Substitutions in a minibinder against a Flavobacteriaceae RimI-like enzyme

The starting design is an 88-residue helical minibinder that rests mainly through its fourth helix on the target, a ribosomal protein S18 acetylase RimI-like enzyme from Flavobacteriaceae. All structures and binding effects described here are computed estimates that await experimental confirmation.

Target sequence: MIELKKVEKRTEFKSIEKLANEILHEVYDPIIPSEHTDYFLAKFQSEKAIENQITNENFVYYLLNFDGKSVGYLGIQILNNKLILSKLYILKSFRGLKIGKTALEFAHKFARKKRFDKIELIVNQKNKNTIDIYLKNGFKIVESIVNSFPNGHSVEDYKMEKLITENY

Starting design: MSFEEELIEFGAEVLRRFGDEEERREYERRVEEIRRRRKDEPTYAIANLVLEAAELVRKVLEEKGDEESRREYERLVSLFFAEYFLYR

Structure prediction before any mutation:
């Protein structure tokens, strides 16, 4: 059973912090130095940072629960009458169980209820499986964003959008 | 303080120490635009502005900087890259 639980309490902020620590190290340690992931976690995915994002930066967080266990999280941000799908992270051992799709369906219903114009996200161009999932769920590629860093690395993303309409 | 902001502040220091008046004015203009847009836009929407400002700093350091400043620039760029990559 897949359930989304709105994050509102400090114990839930701690749950996100713990999940972020595990998931982000698992995903990014092969790509960037582990201490850089630690700096990011402390700055942006700590209990205090998550509370600040919810309180001051228009974030809403949800724990993704599978059979009563928190196995991932969804972070959305509301800006300029649109919903930014900012974070969607799932523990590796729980991927492929439709948890991500359920979160996307939830975000769509959220945006529709709130009468937002669209859902927007950024995805790395190399992440073809995730892009395919977004395309199948009604997102379209609207922009290619390439940022070349002076250190020789580049980040190549697609901006994708799903338009929310009142007419059905 | 984000590494984006640390890089911006380091760049201001570089321009004060090594930049000419025109370079300093240009950098200040770019930083003002970044901070103005940051209020209402997500980080990925302004990343190119930050990188353009950083390129001005890189050029000044390449021509006029010292070795210590070049190393610190490289370190901050690497940390900003990781921050951007993970945050978006």
């Amino acid at each position: 059973m897949i359930e989304l639980k709105k994050v509102e309490k400090r114990t839930e902020f701690k749950s996100i912090e713990k999940l972020a620590n595990e998931i982000l190290h698992e995903v990014y340690d092969p790509i960037i130095p582990s201490e850089h992931t630690d700096y990011f976690l402390a700055k942006f995915q700590s209990e205090k940072a998550i509370e600040n994002q919810i309180t001051n930066e228009n974030f809403v967080y949800y724990l993704l629960n599978f059979d009563g266990k928190s196995v991932g999280y969804l972070g959305i941000q509301i800006l300029n009458n649109k919903l930014i799908l900012s974070k969607l992270y799932i523990l590796k051992s729980f991927r492929g169980l439709k948890i991500g799709k359920t979160a996307l369906e939830f975000a769509h219903k959220f945006a529709r209820k709130k009468r937002f114009d669209k859902i927007e996200l950024i995805v790395n161009q190399k992440n073809k499986n995730t892009i395919d999932i977004y395309l199948k769920n009604g997102f379209k590629i609207v922009e290619s964003i390439v940022n070349s860093f002076p250190n020789g690395h580049s980040v190549e993303d697609y901006k994708m959008e799903k338009l929310i309409t009142e007419n059905y | 303080m984000s590494f984006e902001e640390e890089l911006i502040e380091f760049g201001a220091e570089v321009l004060r120490r090594f930049g000419d008046e025109e370079e300093r004015r240009e950098y200040e203009r770019r930083v003002e635009e970044i901070r103005r847009r940051r209020k209402d836009e997500p980080t990925y929407a302004i990343a190119n502005l930050v990188l353009e400002a950083a390129e001005l700093v890189r050029k000044v350091l390449e021509e006029k900087g010292d070795e210590e400043s070049r190393r610190e620039y490289e370190r901050l760029v690497s940390l900003f890259f990781a921050e951007y990559f993970l945050y978006r």

Binder Phe80, Phe81 and Tyr84, with Leu51 from helix 3, gather around target Phe149, while binder Phe85, Leu86 and Tyr87 cover a hydrophobic surface that includes target Tyr28, Phe40 and Phe44. The binder's N-terminus lies against target Tyr39 and Lys43. Each variant is made from, and compared with, the best design so far, termed the template. Substitutions always refer to the binder.

1. F81Y, in helix 4, is predicted to hurt binding severely. Phe81 nestles among target Phe149, His153 and Val155, where an added hydroxyl may be costly to bury. The variant cannot be placed reliably on the target, so its contacts are unknown, and the template is kept.

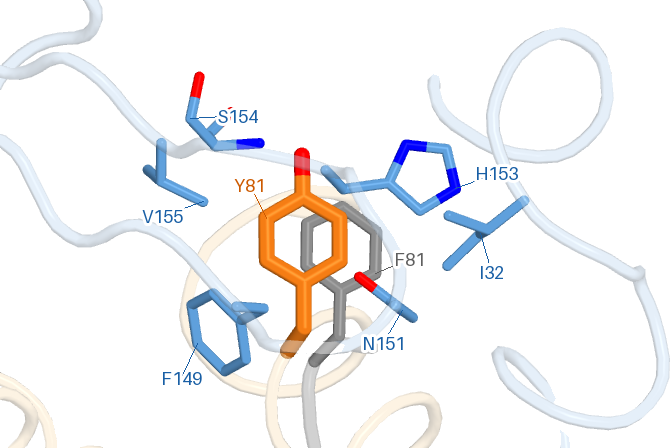
F81Y laid onto the template's pose, with the old side chain gray, the new one orange and target residues, including Phe149, His153 and Val155, blue. Here and below, any dashes link polar atoms that lie close in one sampled model; the text counts only contacts that most of the models share.

2. Y44K, S78G and F85L together produce about the same predicted binding as the template. In helix 3, Lys44 trades the tyrosine's hydrogen bond to target Glu120 for a salt bridge with Asp157. In helix 4, position 78 stays marginal and Leu85 lacks the phenylalanine's contact with target Ile31. Gains and losses may cancel, and the variant is not carried forward.

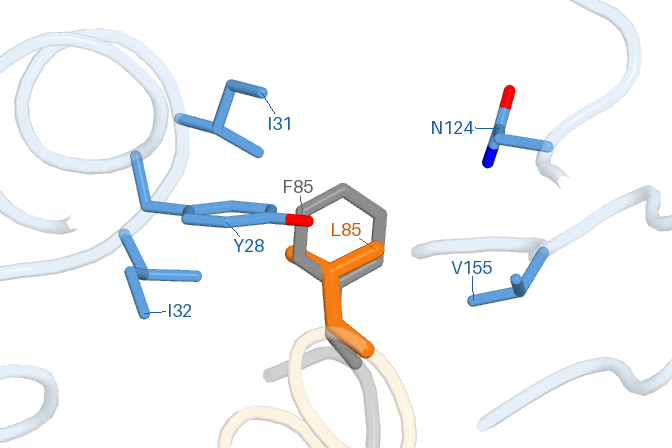
F85L with target Tyr28, Ile31, Ile32 and Val155.

3. After F3A, N48Q and R58K, the computed affinity is higher, and this variant becomes the template. Ala3, in helix 1, still touches target Tyr39 and adds a backbone hydrogen bond to it, perhaps because a small side chain allows a closer approach. Positions 48 and 58 in helix 3 only graze the target, while binder Tyr44 exchanges target Glu120 for Ile145 and Asn147. This variant alone cannot apportion the credit.

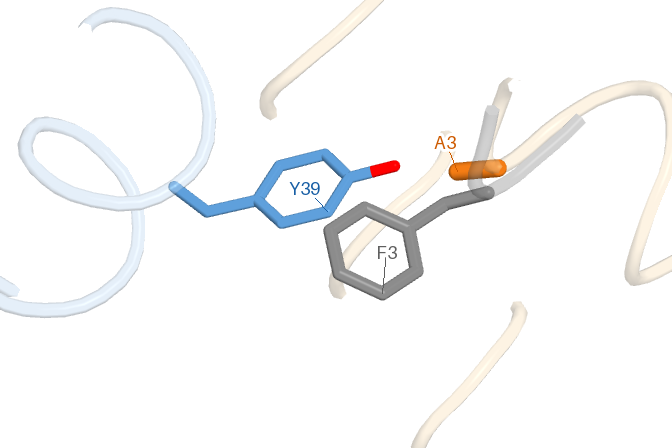
F3A with target Tyr39.

4. Y87I, at the end of helix 4, is predicted to be detrimental. Isoleucine still meets target Phe40 and Phe44, but the backbone hydrogen bond to target Lys87 disappears. A β-branched side chain may fit this helical site poorly, and Tyr87 is retained.

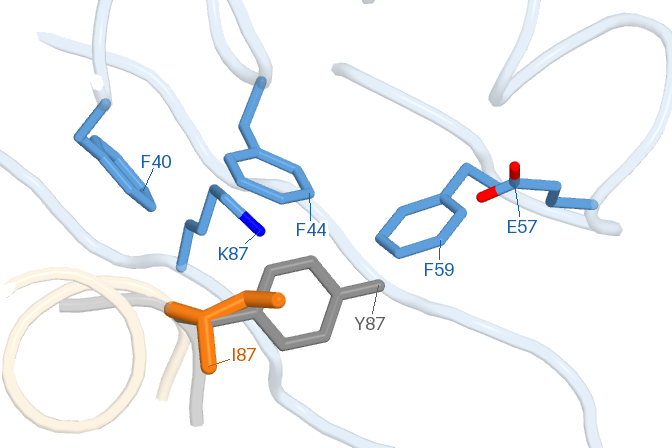
Y87I with target Phe40, Phe44 and Lys87.

5. M1V, L51M and F80M together seem to hurt modelled binding and are set aside. Val1 preserves the backbone hydrogen bond to target Lys43. Met51 shifts from target Asn147 toward Pro150, and Met80 scarcely reaches target Phe149, against which Phe80 rests. Loss of this aromatic pairing is a plausible cause, though it is not isolated.

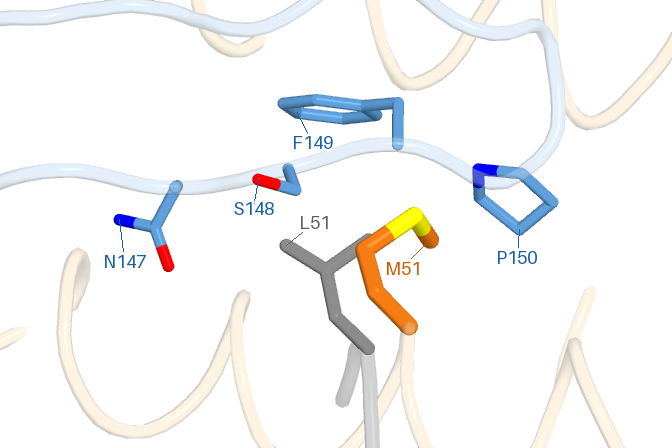
L51M with target Asn147, Phe149 and Pro150.

6. A3V produces looser predicted binding than the template. Valine touches target Tyr39 without the backbone hydrogen bond, and binder Tyr44 and Tyr87 lose their backbone bonds too. New polar contacts from binder Glu6 to target Tyr39 and Lys43 apparently do not compensate. The extra bulk may disturb how the binder sits.

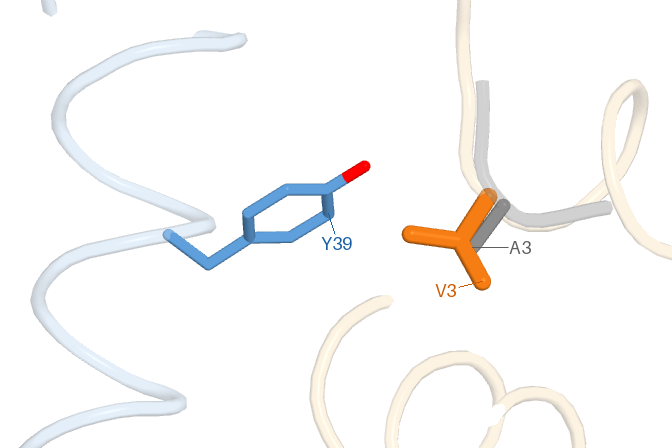
A3V with target Tyr39.

7. After A3F, the computed affinity is lower. The restored phenylalanine contacts target Tyr39 but forfeits the backbone hydrogen bond. Because Gln48 and Lys58 remain, this reversion isolates position 3 and indicates that alanine contributes to the gain in variant 3.

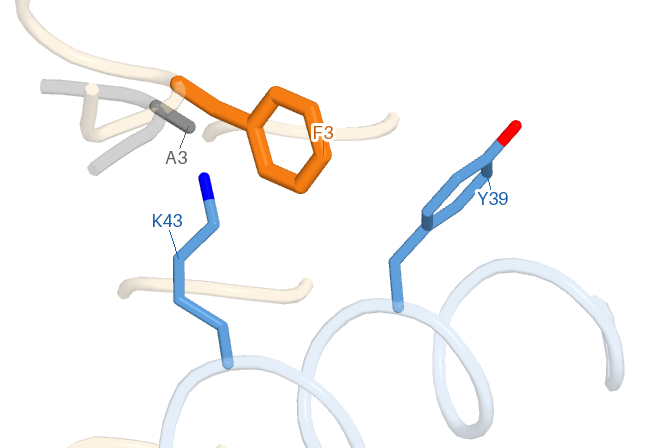
A3F with target Tyr39 and Lys43.

8. E83Q, in helix 4, is predicted to be unfavorable. Both side chains lie against target Phe44, although in the variant binder Tyr87 loses its backbone bond to target Lys87. The negative charge may matter, but the contacts at position 83 do not explain the result. Glu83 stays.

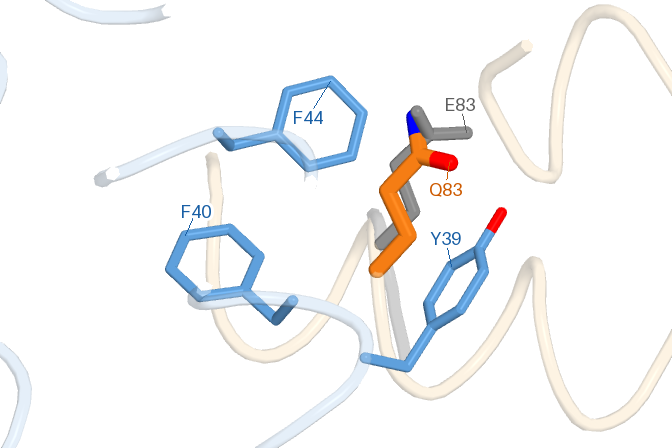
E83Q with target Tyr39, Phe40 and Phe44.

9. Y44A appears in the model to weaken binding. In the template, Tyr44 covers target Ile122 and Ile145, hydrogen-bonds to Glu143 and makes a backbone bond to Asn147. Alanine merely brushes Ile122, probably leaving this strand surface uncovered, and is not adopted.

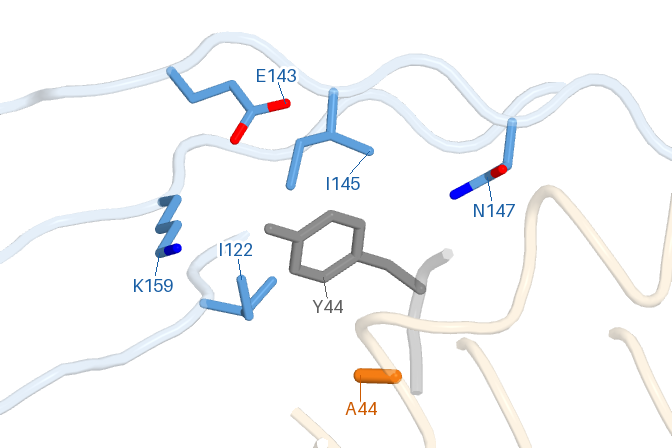
Y44A with target Ile122, Glu143, Ile145 and Asn147.

10. L79R, in helix 4, gives looser computed binding than the template. Arginine keeps the leucine's contacts with target His36 and Tyr39, while binder Phe85 loses target Ile31. A charged group that gains no salt bridge may suit this aromatic patch less well, and Leu79 remains.

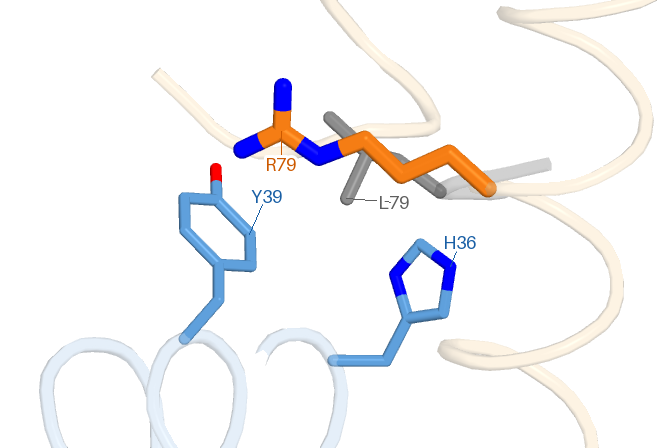
L79R with target His36 and Tyr39.

11. After E55F, in helix 3, the predicted affinity is higher. Glu55 hardly reaches target Pro150, whereas phenylalanine spreads across Ser148, Phe149 and Pro150, and binder Lys58 now also meets that proline. The added nonpolar coverage probably accounts for the gain, and Phe55 enters the template.

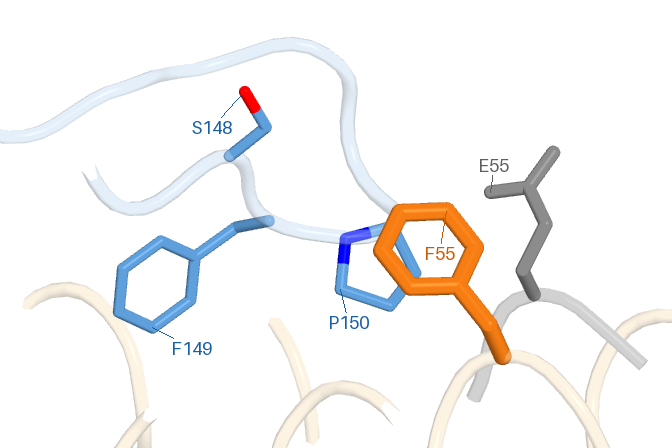
E55F with target Ser148, Phe149 and Pro150.

12. Y84L, in helix 4, is expected to be detrimental to binding. Leucine maintains contact with target Phe149 and Val155 but cannot make the tyrosine's hydrogen bonds to Asn147 and Asp157. Hydrophobic contact alone seems insufficient here, and Tyr84 is kept.

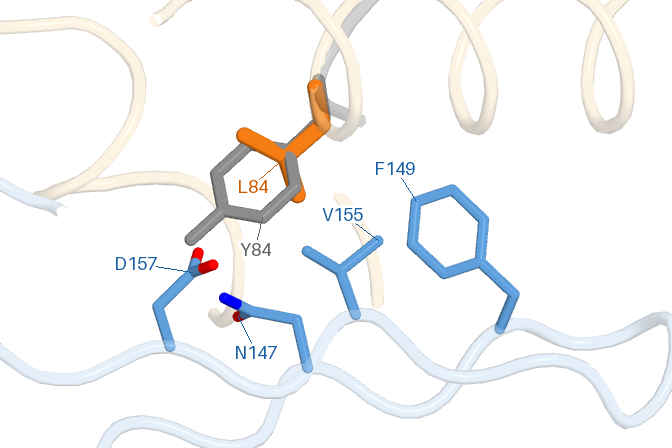
Y84L with target Asn147, Phe149, Val155 and Asp157.

13. L51F, F55I and F85L together are predicted to hurt binding greatly. Phe51 takes over target Ser148, Phe149 and Pro150 but leaves Asn147, Ile55 only skims Pro150, and binder Lys58 loses its hold on that proline. Leu85 gives up target Ile31 and Ile32. The rearranged helix 3 contacts may be responsible, but the three effects are not separated here. The template is unchanged.

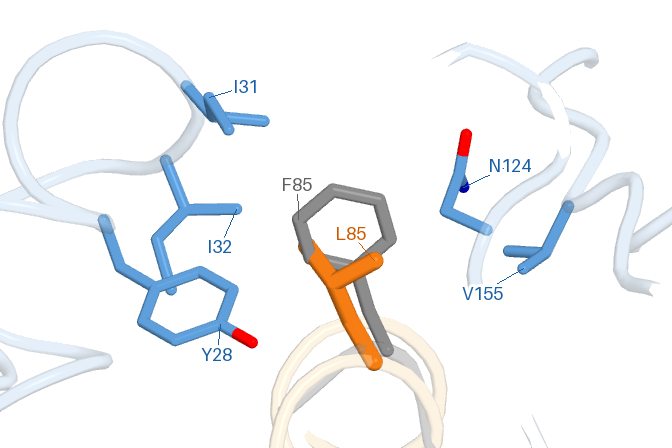
F85L with target Tyr28, Ile31, Ile32 and Val155.

14. A3M produces much looser modelled binding than the template. Methionine abandons target Tyr39, and the backbone bond to it, for Phe44, and binder Met1 loses its bond to target Lys43. As with valine and phenylalanine, a side chain larger than alanine seems to prevent close seating of the N-terminus.

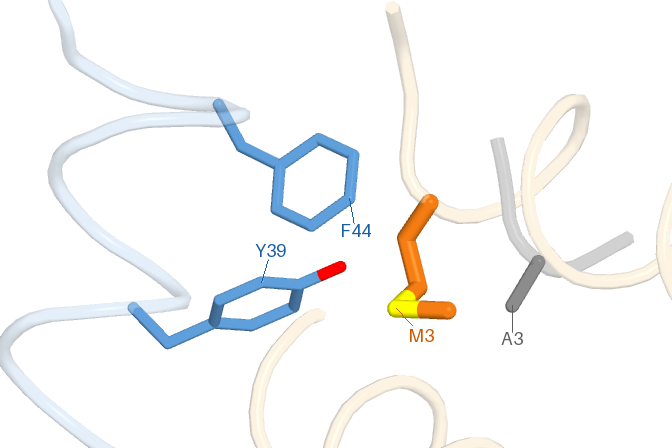
A3M with target Tyr39 and Phe44.

15. After F85L alone, the computed affinity is higher, and the variant becomes the template. Leucine keeps target Tyr28 and Val155 while releasing Ile31 and Ile32, and binder Leu79 and Leu86 gain target His36 and Thr37, respectively. The smaller side chain may let helix 4 settle more closely. This suggests that the loss in variant 13 involves L51F, F55I or both.

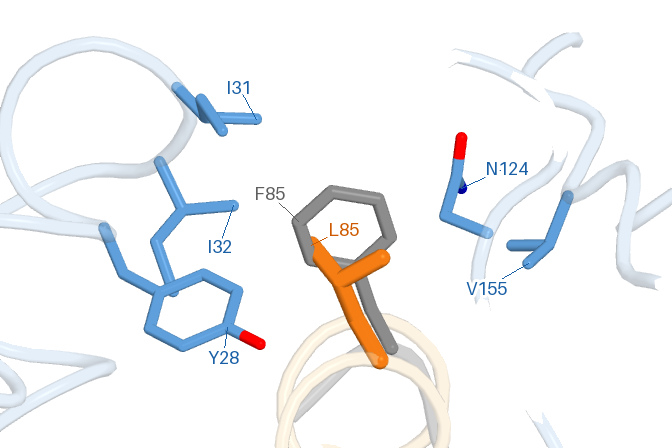
F85L with target Tyr28, Ile31, Ile32 and Val155.

16. F55E is predicted to be detrimental. Glutamate surrenders the ring's coverage of target Ser148, Phe149 and Pro150, and binder Asp40 and Pro42 lose contacts farther away. The reversion supports the reading of variant 11, and Phe55 is retained.

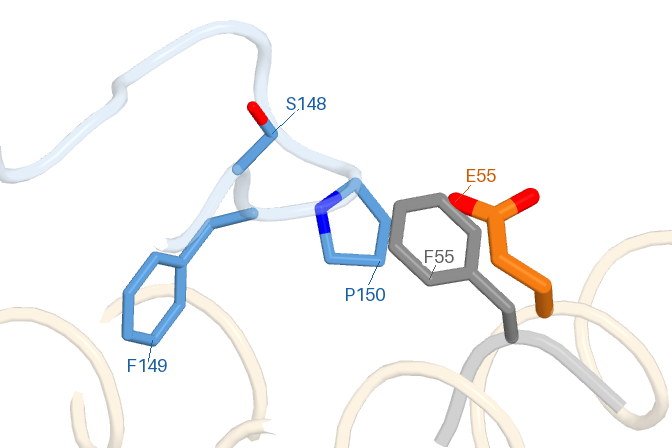
F55E with target Ser148, Phe149 and Pro150.

17. Y87M seems to matter little for predicted binding, and the template stands. Like isoleucine in variant 4, methionine contacts target Phe40 and Phe44 without the backbone bond to Lys87. Loss of that bond is therefore unlikely to explain the isoleucine result alone. Side-chain shape may count for more, although the two templates differ.

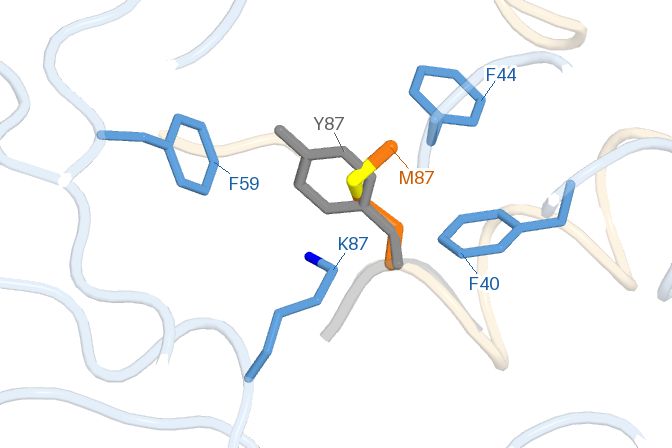
Y87M with target Phe40, Phe44 and Lys87.

The best design is variant 15, which carries F3A, N48Q, E55F, R58K and F85L. Its interface is modelled with confidence, and it is predicted to bind far better than the starting design.

Final design: MSAEEELIEFGAEVLRRFGDEEERREYERRVEEIRRRRKDEPTYAIAQLVLEAAFLVKKVLEEKGDEESRREYERLVSLFFAEYLLYR

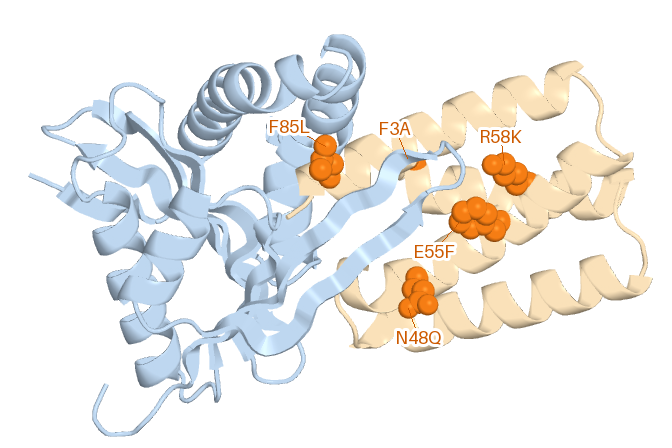
The final complex, with the target pale blue, the binder pale orange and side chains that differ from the start as orange spheres.

The predictions favor a binder that surrounds target Phe149 and Pro150 with nonpolar side chains. Phe55 and Phe81 are the best supported, while Leu51 and Phe80 are tested only in combinations. Tyrosine is favored at binder positions 44 and 84, where it combines packing with hydrogen bonds to the target's strands. Against the target's helices, fit appears to matter more than bulk: the binder does best with alanine at 3, leucine at 79 and 85, glutamate at 83, and tyrosine or methionine at 87. The predictions disfavor larger residues at 3, alanine at 44, glutamate at 55, arginine at 79, an added hydroxyl at 81, glutamine at 83, leucine at 84 and isoleucine at 87.